Interviewer: How does a nanobody grip a site where a short loop of glycine, valine and alanines lies among charged helices? The target is archaeal small ribosomal subunit protein eS4.

Its sequence is: MSRKGENKKAKAISMPRAVHINRKGNFWAVKTKAGPHNKETSVSLGLVLRDYIGVAAVMKEAKHILNHGEVKVNGVVRADHQFPVGLFDTVAIEKQKLFYRVLLDDKGRLVIKQNEKDLKEKVIKVVKKVMTSKGIQATTNDGRTFMGLKANVGDSVKLALPEGKAGEVIEFKEGALAYITKGAHCSELAVVKQIVAASAKKEKLVKLAEGKEEFETIADNVFIIGKGKSVMADVE

The starting nanobody is: QVQLVESGGALVQPGGSLRLSCAASGFTVKNAILRWYRQAPGKEREWVAGMNHNPDVTSYEDSVKGRFTISRDDARNTVYLQMNSLKPEDTAVYYCNVFLRRHYWGQGTQVTVSS

Modelled complex:
């Protein structure tokens, strides 16, 4: 019996309760909440270790594990318990053969999904482009910036981990596979069927299909993850 | 109603062996990630050994690797830690741990390695 054959029951047992962080005196800038106004949420790495993964019973233990260089986020060792962890990030504790992808539950709260092996990629979404003195700068949902990236706002980019090099650009267009980040279909995969152009005061709308079911949401709730098939093999 | 009950801790001489048991109730060990921790006097609790829900995926702290073996008996719903070639620095209270939606711990069992 493979681990996939225990899909729903095993997933429910291993999935930690979502934690909503309204953190004073920590990193207010890294605080996130599940809700209609947030595109992305993040949670501190210390909380991931204690409350999501459970490899530490108290924060002092989480700090100890981090200080010994045992934890990688997106393939890079992180020692700061306040380091922000968000959607599609990877977390690995190789000594314990524990490997995770950060995803959302149906209410938009951060959850983790365990994998059998280390993950070598993530997807990021272009959320802003601005002209600078050195050219066009793109900013992505996880705070990275890129100069001269040939991608538009709403497009996604595959990142190779741990290097963080921008790879394949995944255009936000009809036929693309999307991960829904808010609303009634949060955490679901769907194919873009139609993009309704925005007016000056009206959000761009996207019509999507999941099997035979069609639904509509605003473009901000749509995270493109593949041209047809997900570029993250663990997210299907 | 999750419970973990450790047993098997004892006083042993250096080079000796012990087998710790952790009897679980309120959940099935087959589908859980189970860990052994230890805490020596004046020190922080440290991870010792872990077993993934796939029993072939095990891991050990470097200082115990090759000497300690984690295993489980699904029929008895019990997790074991076989400890061989014991050293004085292995002296500690040993805890079984599972994370389901929160951490659950047993009461601990004292292992003392002394001549």
């Amino acid at each position: 019996m493979s681990r996939k054959g225990e899909n729903k029951k095993a997933k429910a047992i291993s999935m930690p309760r979502a934690v909503h962080i309204n953190r004073k005196g920590n990193f207010w800038a890294v605080k996130t909440k599940a809700g209609p106004h947030n595109k992305e949420t993040s949670v501190s790495l210390g909380l991931v270790l204690r409350d999501y993964i459970g490899v530490a019973a108290v924060m002092k233990e989480a700090k100890h594990i981090l200080n010994h260089g045992e934890v990688k986020v997106n393939g890079v060792v992180r020692a700061d318990h306040q380091f922000p962890v968000g959607l599609f990030d990877t977390v690995a504790i190789e000594k314990q053969k524990l490997f995770y992808r950060v995803l959302l539950d149906d209410k938009g709260r951060l959850v983790i999904k365990q994998n059998e092996k280390d993950l070598k990629e993530k997807v990021i979404k272009v959320v802003k482009k601005v002209m600078t003195s050195k050219g066009i700068q793109a900013t992505t949902n996880d705070g990275r910036t890129f100069m001269g990236l040939k991608a538009n706002v709403g497009d996604s980019v595959k990142l190779a981990l741990p290097e963080g090099k921008a790879g394949e650009v995944i255009e936000f267009k009809e036929g693309a596979l999307a991960y829904i980040t808010k609303g009634a279909h949060c955490s679901e995969l769907a194919v873009v069927k139609q993009i309704v152009a925005a007016s000056a005061k009206k959000e761009k709308l996207v019509k999507l299909a999941e099997g035979k079911e069609e639904f509509e949401t605003i473009a901000d709730n749509v995270f493109i993850i593949g041209k047809g098939k997900s570029v993250m093999a663990d997210v299907e | 109603q999750v419970q973990l009950v450790e047993s098997g801790g004892a006083l042993v001489q250096p080079g000796g062996s012990l087998r710790l048991s952790c009897a679980a109730s309120g959940f099935t060990v087959k589908n859980a990630i189970l860990r052994w921790y230890r805490q020596a006097p004046g020190k922080e609790r440290e991870w010792v050994a872990g077993m993934n829900h796939n029993p072939d995926v095990t891991s050990y702290e470097d200082s115990v690797k090759g000497r300690f073996t984690i295993s489980r008996d699904d029929a008895r719903n019990t997790v074991y830690l076989q400890m061989n070639s014991l050293k004085p620095e292995d002296t500690a209270v040993y805890y079984c741990n599972v994370f389901l939606r929160r951490h659950y711990w047993g009461q601990g069992t004292q292992v003392t390695v002394s001549s």

Designer: It has to cover nonpolar surface while satisfying nearby charges and backbone groups. Initially, binder F99 lies against target D51 through G54, binder R35 touches target V55, and binder H103 hydrogen-bonds to the backbone of target R50 and A56. All structures and outcomes here are computed, not measured. Numbering runs sequentially along each chain, without an antibody scheme.

Interviewer: Does H103R improve binding over the starting nanobody?

Designer: No, predicted binding declines. Besides its backbone bonds, this CDR3 histidine rests against target G54 and A57. Arginine yields no reliable pose, perhaps because a long, flexible side chain cannot reproduce the compact ring's geometry.

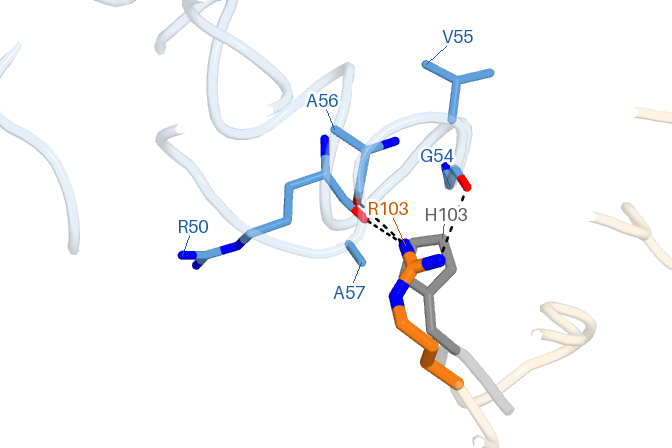
H103R beside target R50 and G54 through A57, with the old side chain gray, the new one orange and target residues blue. Throughout, dashed lines are the polar contacts of just the one model drawn; some don't hold up in repeat predictions, and the text doesn't count them.

Interviewer: Is binding diminished with S59D+N97P+H103F?

Designer: Yes, it is predicted to weaken. Binder S59 in CDR2 touches target Q96, while binder N97 in CDR3 has no steady partner. The variant cannot be placed with confidence. Phenylalanine lacks histidine's hydrogen-bonding nitrogens and proline constrains the backbone, but neither effect is isolated.

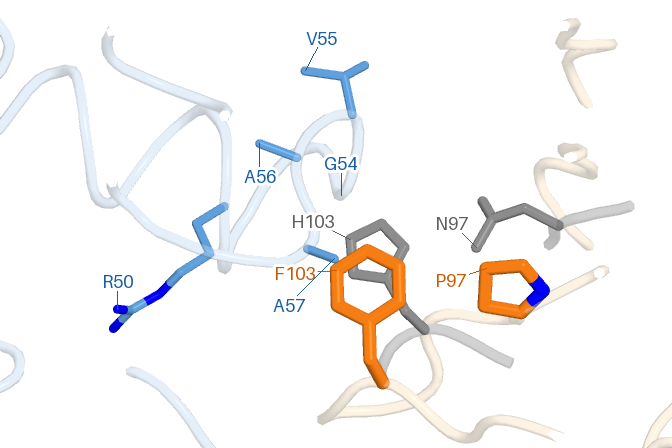
H103F and N97P near target R50 and G54 through A57.

Interviewer: Any binding penalty from N31R+T58I+F99P?

Designer: Yes, a large predicted penalty, with no dependable pose. Of these binder positions, only F99 in CDR3 has steady target contacts. Losing its ring is a plausible cause, though the other changes may contribute.

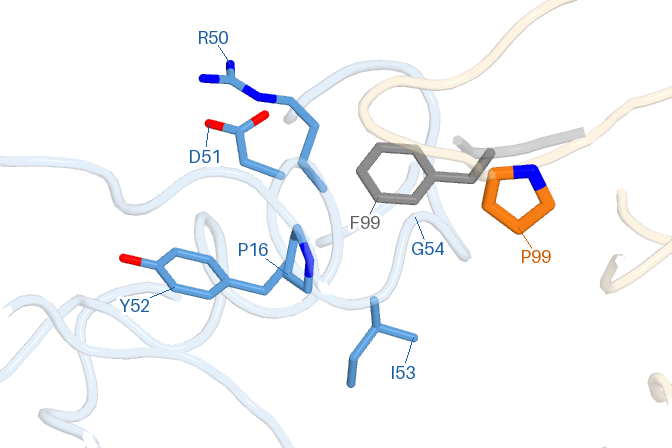
F99P laid onto the earlier pose, near target P16 and R50 through G54.

Interviewer: What does R35G+F99I+H103W do to affinity?

Designer: It sharply reduces predicted affinity and leaves the pose uncertain. Glycine removes the CDR1 side chain touching target V55, isoleucine replaces a flat ring, and tryptophan enlarges another. With all three contact residues altered, blame cannot be assigned.

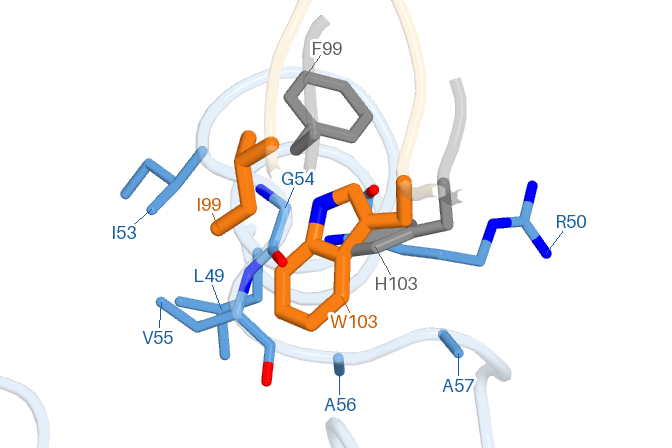
H103W and F99I laid onto the earlier pose, near target R50 and I53 through A57.

Interviewer: Does R35D+S59Y+F99I bind better than the incumbent?

Designer: No, modelled binding falls steeply, and no clear pose emerges. The phenylalanine is again missing, and aspartate might repel target E61, though both explanations are inferences. The starting design remains the incumbent.

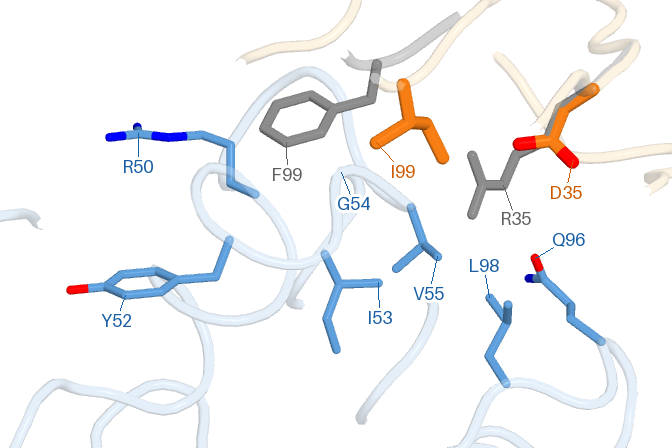
F99I and R35D laid onto the earlier pose, near target Y52 through V55, Q96 and L98.

Interviewer: Is binding diminished with K30S+R35K+S59I?

Designer: No, it is greatly enhanced in the prediction, and all three changes carry forward. The pose shifts. Binder K35 still touches target V55, but also hydrogen-bonds to its backbone and forms a salt bridge with target E61. Binder I59 keeps the contact with target Q96, binder Y37 gains one with target A57, and binder S30, like the lysine before it, has no steady partner. The shorter reach of K35 may position its charge better than arginine's, but this round cannot apportion credit.

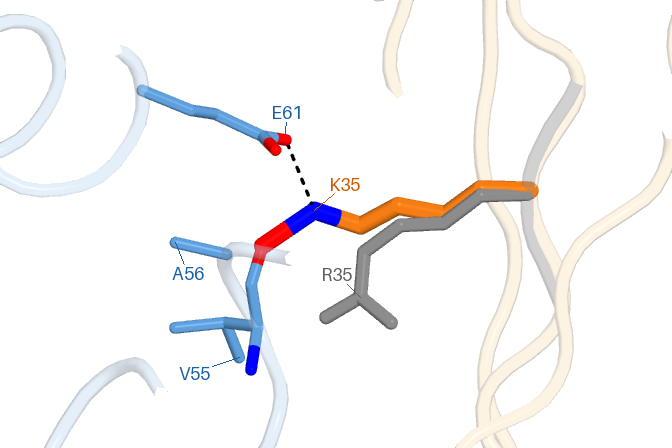
R35K near target V55, A56 and E61, with the old binder laid onto the new pose.

Interviewer: Any penalty from H53P?

Designer: Yes, a predicted penalty. In the incumbent, this CDR2 histidine hydrogen-bonds to target Q114. Proline's side chain cannot make that bond and finds no lasting contact, which probably explains the loss.

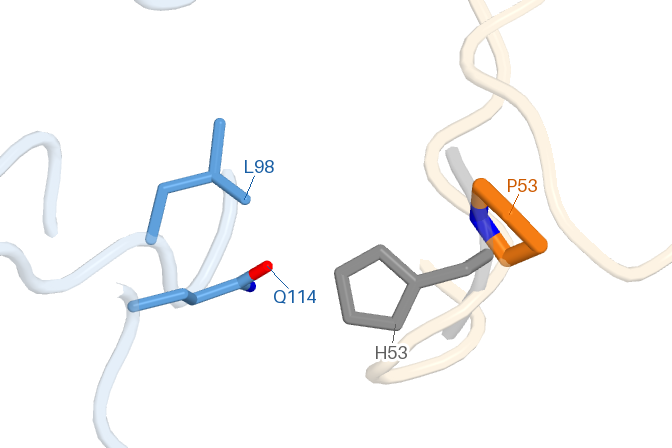
H53P near target L98 and Q114.

Interviewer: How does F99H affect affinity?

Designer: It greatly reduces computed affinity, leaving no trustworthy pose. Histidine keeps a flat ring but is smaller and more polar, so the surface from target D51 to G54 seems to need more than aromaticity.

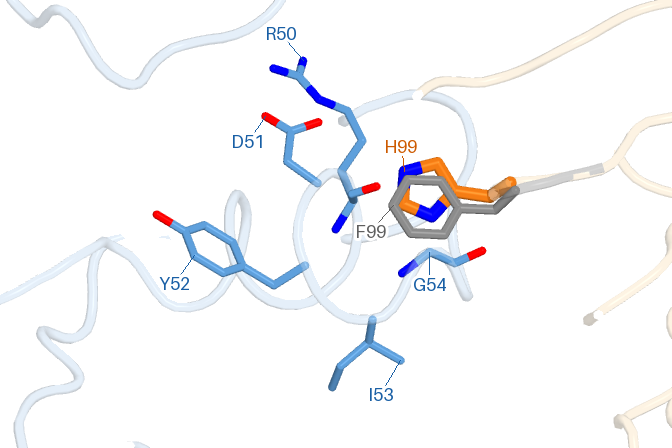
F99H laid onto the earlier pose, beside target R50 through G54.

Interviewer: Does F99Y improve on the incumbent?

Designer: No, predicted binding declines. In a shifted pose, tyrosine keeps target I53 and G54 but loses target D51 and Y52. Its added hydroxyl may be hard to accommodate where phenylalanine sits.

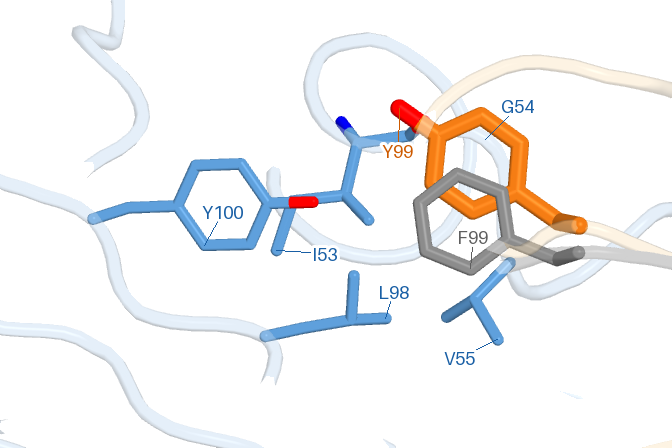
F99Y near target I53, G54, V55, L98 and Y100, with the old binder laid onto the new pose.

Interviewer: Does H103V diminish binding?

Designer: Yes, severely in the prediction, and the pose becomes unreliable. Valine's side chain cannot hydrogen-bond to the backbone of target R50 or A56. Since arginine also loses ground, both shape and polarity appear to matter.

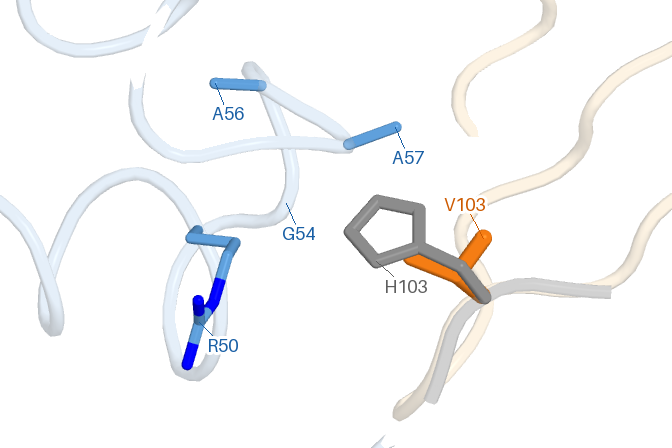
H103V laid onto the earlier pose, near target R50, G54, A56 and A57.

Interviewer: Any penalty from N31S?

Designer: None; it brings a predicted gain and joins the incumbent. Neither residue at this CDR1 position steadily touches the target, so the contacts do not explain it.

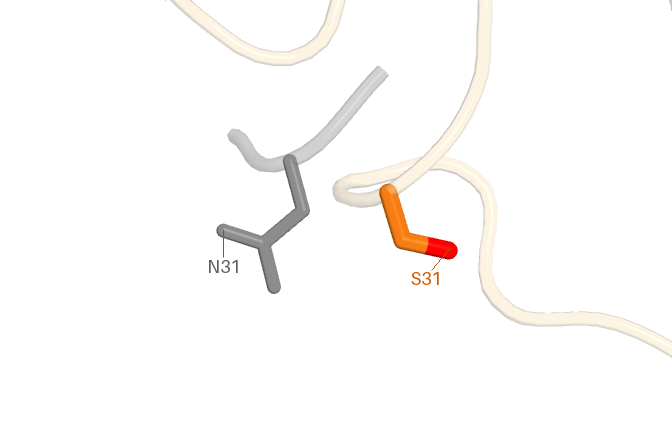
N31S, with no target residue close enough to draw.

Interviewer: What does N97W do to affinity?

Designer: It raises predicted affinity and is kept. Asparagine only grazes target A57, whereas tryptophan lies against target A56 and A57. Their small methyl side chains plausibly leave room for a broad ring. Nearby, binder H103 gives up target G54 and its backbone bond to target A56, gaining packing against target R50 and a hydrogen bond to target D51. Binder K35 loses its packing against target V55 but keeps the backbone bond.

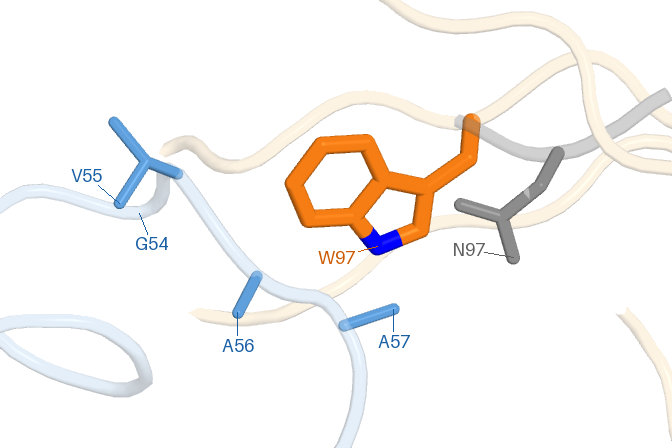
N97W beside target G54 through A57.

Interviewer: Does K35R+V57P+W97N improve binding?

Designer: No, predicted binding drops sharply, with no convincing pose. This replaces the lysine paired with target E61, the ring covering the alanines, and a CDR2 valine touching target Q96 and K97. The previous round suggests that losing tryptophan contributes, but the shares are unknown.

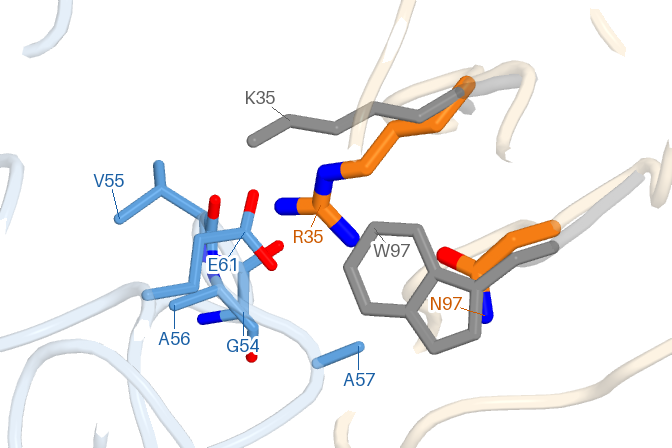
K35R and W97N laid onto the earlier pose, near target G54 through A57 and E61.

Interviewer: Is binding diminished with W97Q+F99M+R102A?

Designer: Yes, modelled binding weakens, and the pose is different. Binder Q97 loses the alanine contacts, while binder M99 touches target I53 and V55 and makes a backbone hydrogen bond to target Q96. Binder position 102 in CDR3 has no steady partner either way. The new contacts apparently fail to compensate for the lost rings.

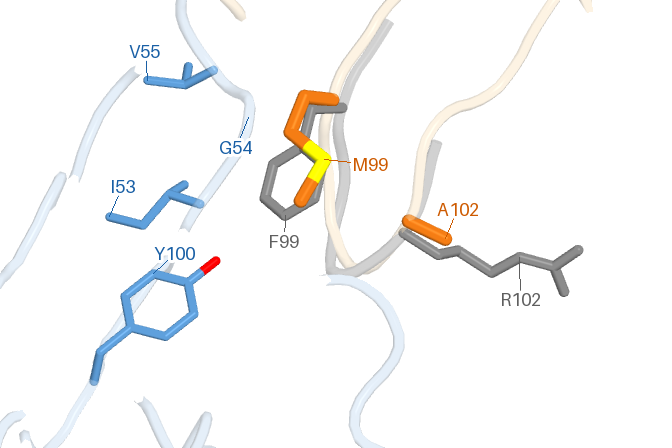
F99M and R102A near target I53, G54, V55 and Y100, with the old binder laid onto the new pose.

Interviewer: Any penalty from I59V?

Designer: Yes, a computed penalty. Both side chains touch target Q96, so the contacts alone do not explain it. Isoleucine's extra carbon may cover the glutamine more fully.

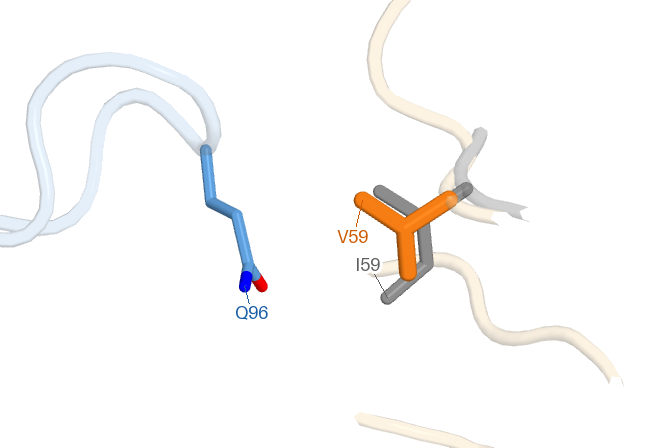
I59V beside target Q96.

Interviewer: What does H53D do to affinity?

Designer: It reduces expected affinity greatly, leaving the pose unresolved. The histidine that bonds to target Q114 gives way to a shorter, negative side chain. Together with the proline result, this suggests that histidine's particular reach and bonding matter.

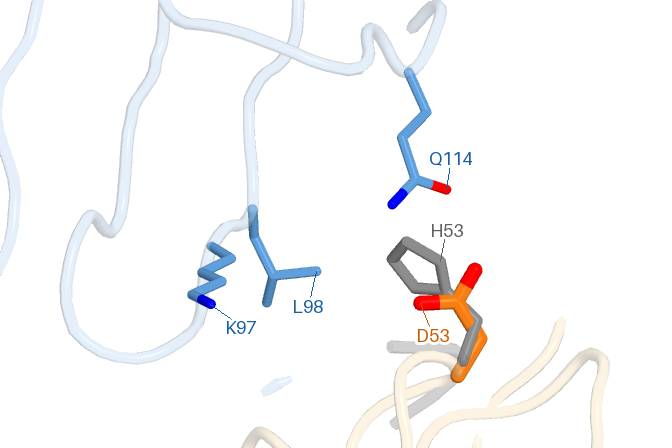
H53D laid onto the earlier pose, near target K97, L98 and Q114.

Interviewer: Does F99M alone improve on the incumbent?

Designer: No, predicted binding declines steeply, without a secure pose. Methionine is nonpolar but flexible, and probably cannot match phenylalanine's flat face against target D51 through G54. It costs less alongside W97Q+R102A, so its effect seems to depend on its neighbours.

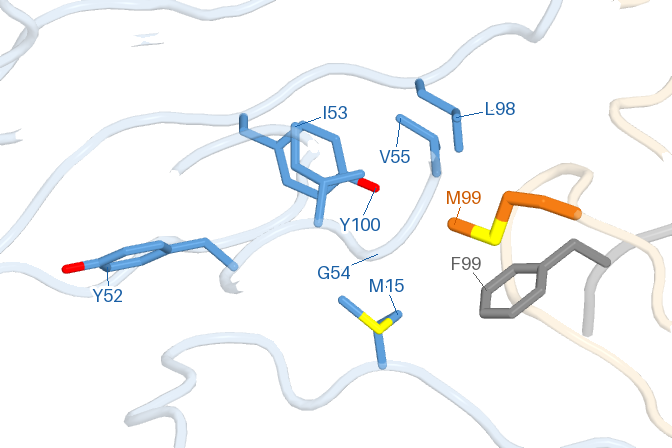
F99M near target M15, Y52 through V55, L98 and Y100.

Interviewer: Which design comes out best overall?

Designer: The one carrying K30S+N31S+R35K+S59I+N97W, with a confidently modelled interface and far better predicted binding than the start.

Its sequence is: QVQLVESGGALVQPGGSLRLSCAASGFTVSSAILKWYRQAPGKEREWVAGMNHNPDVTIYEDSVKGRFTISRDDARNTVYLQMNSLKPEDTAVYYCWVFLRRHYWGQGTQVTVSS

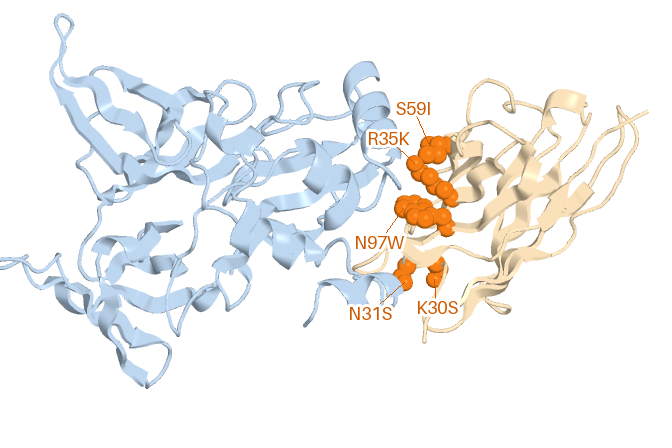
The final complex, with the target pale blue, the binder pale orange and side chains that differ from the start as orange spheres.

Interviewer: What does this target want from a binder?

Designer: The predictions favor three distinct rings in CDR3: tryptophan at 97 over target A56 and A57, phenylalanine at 99 against target D51 through G54, and histidine at 103 bonding to target R50's backbone and target D51. Beside them, lysine at binder 35 links target V55's backbone and target E61, although its benefit is never isolated. In CDR2, they favor histidine at 53 for target Q114 and isoleucine over valine at 59 for target Q96. Serine at binder 31 helps for no evident reason.

Unchanged residues complete the modelled interface. Binder Y37, W47 and W105 between them cover target A57 and E61, while binder E44 and D56 pair with target K60 and K97 respectively.

The predictions argue against replacing either histidine with the side chains tried, and against treating tyrosine, histidine or methionine as equivalent to phenylalanine at binder 99. This site appears to select for shape as well as chemical class.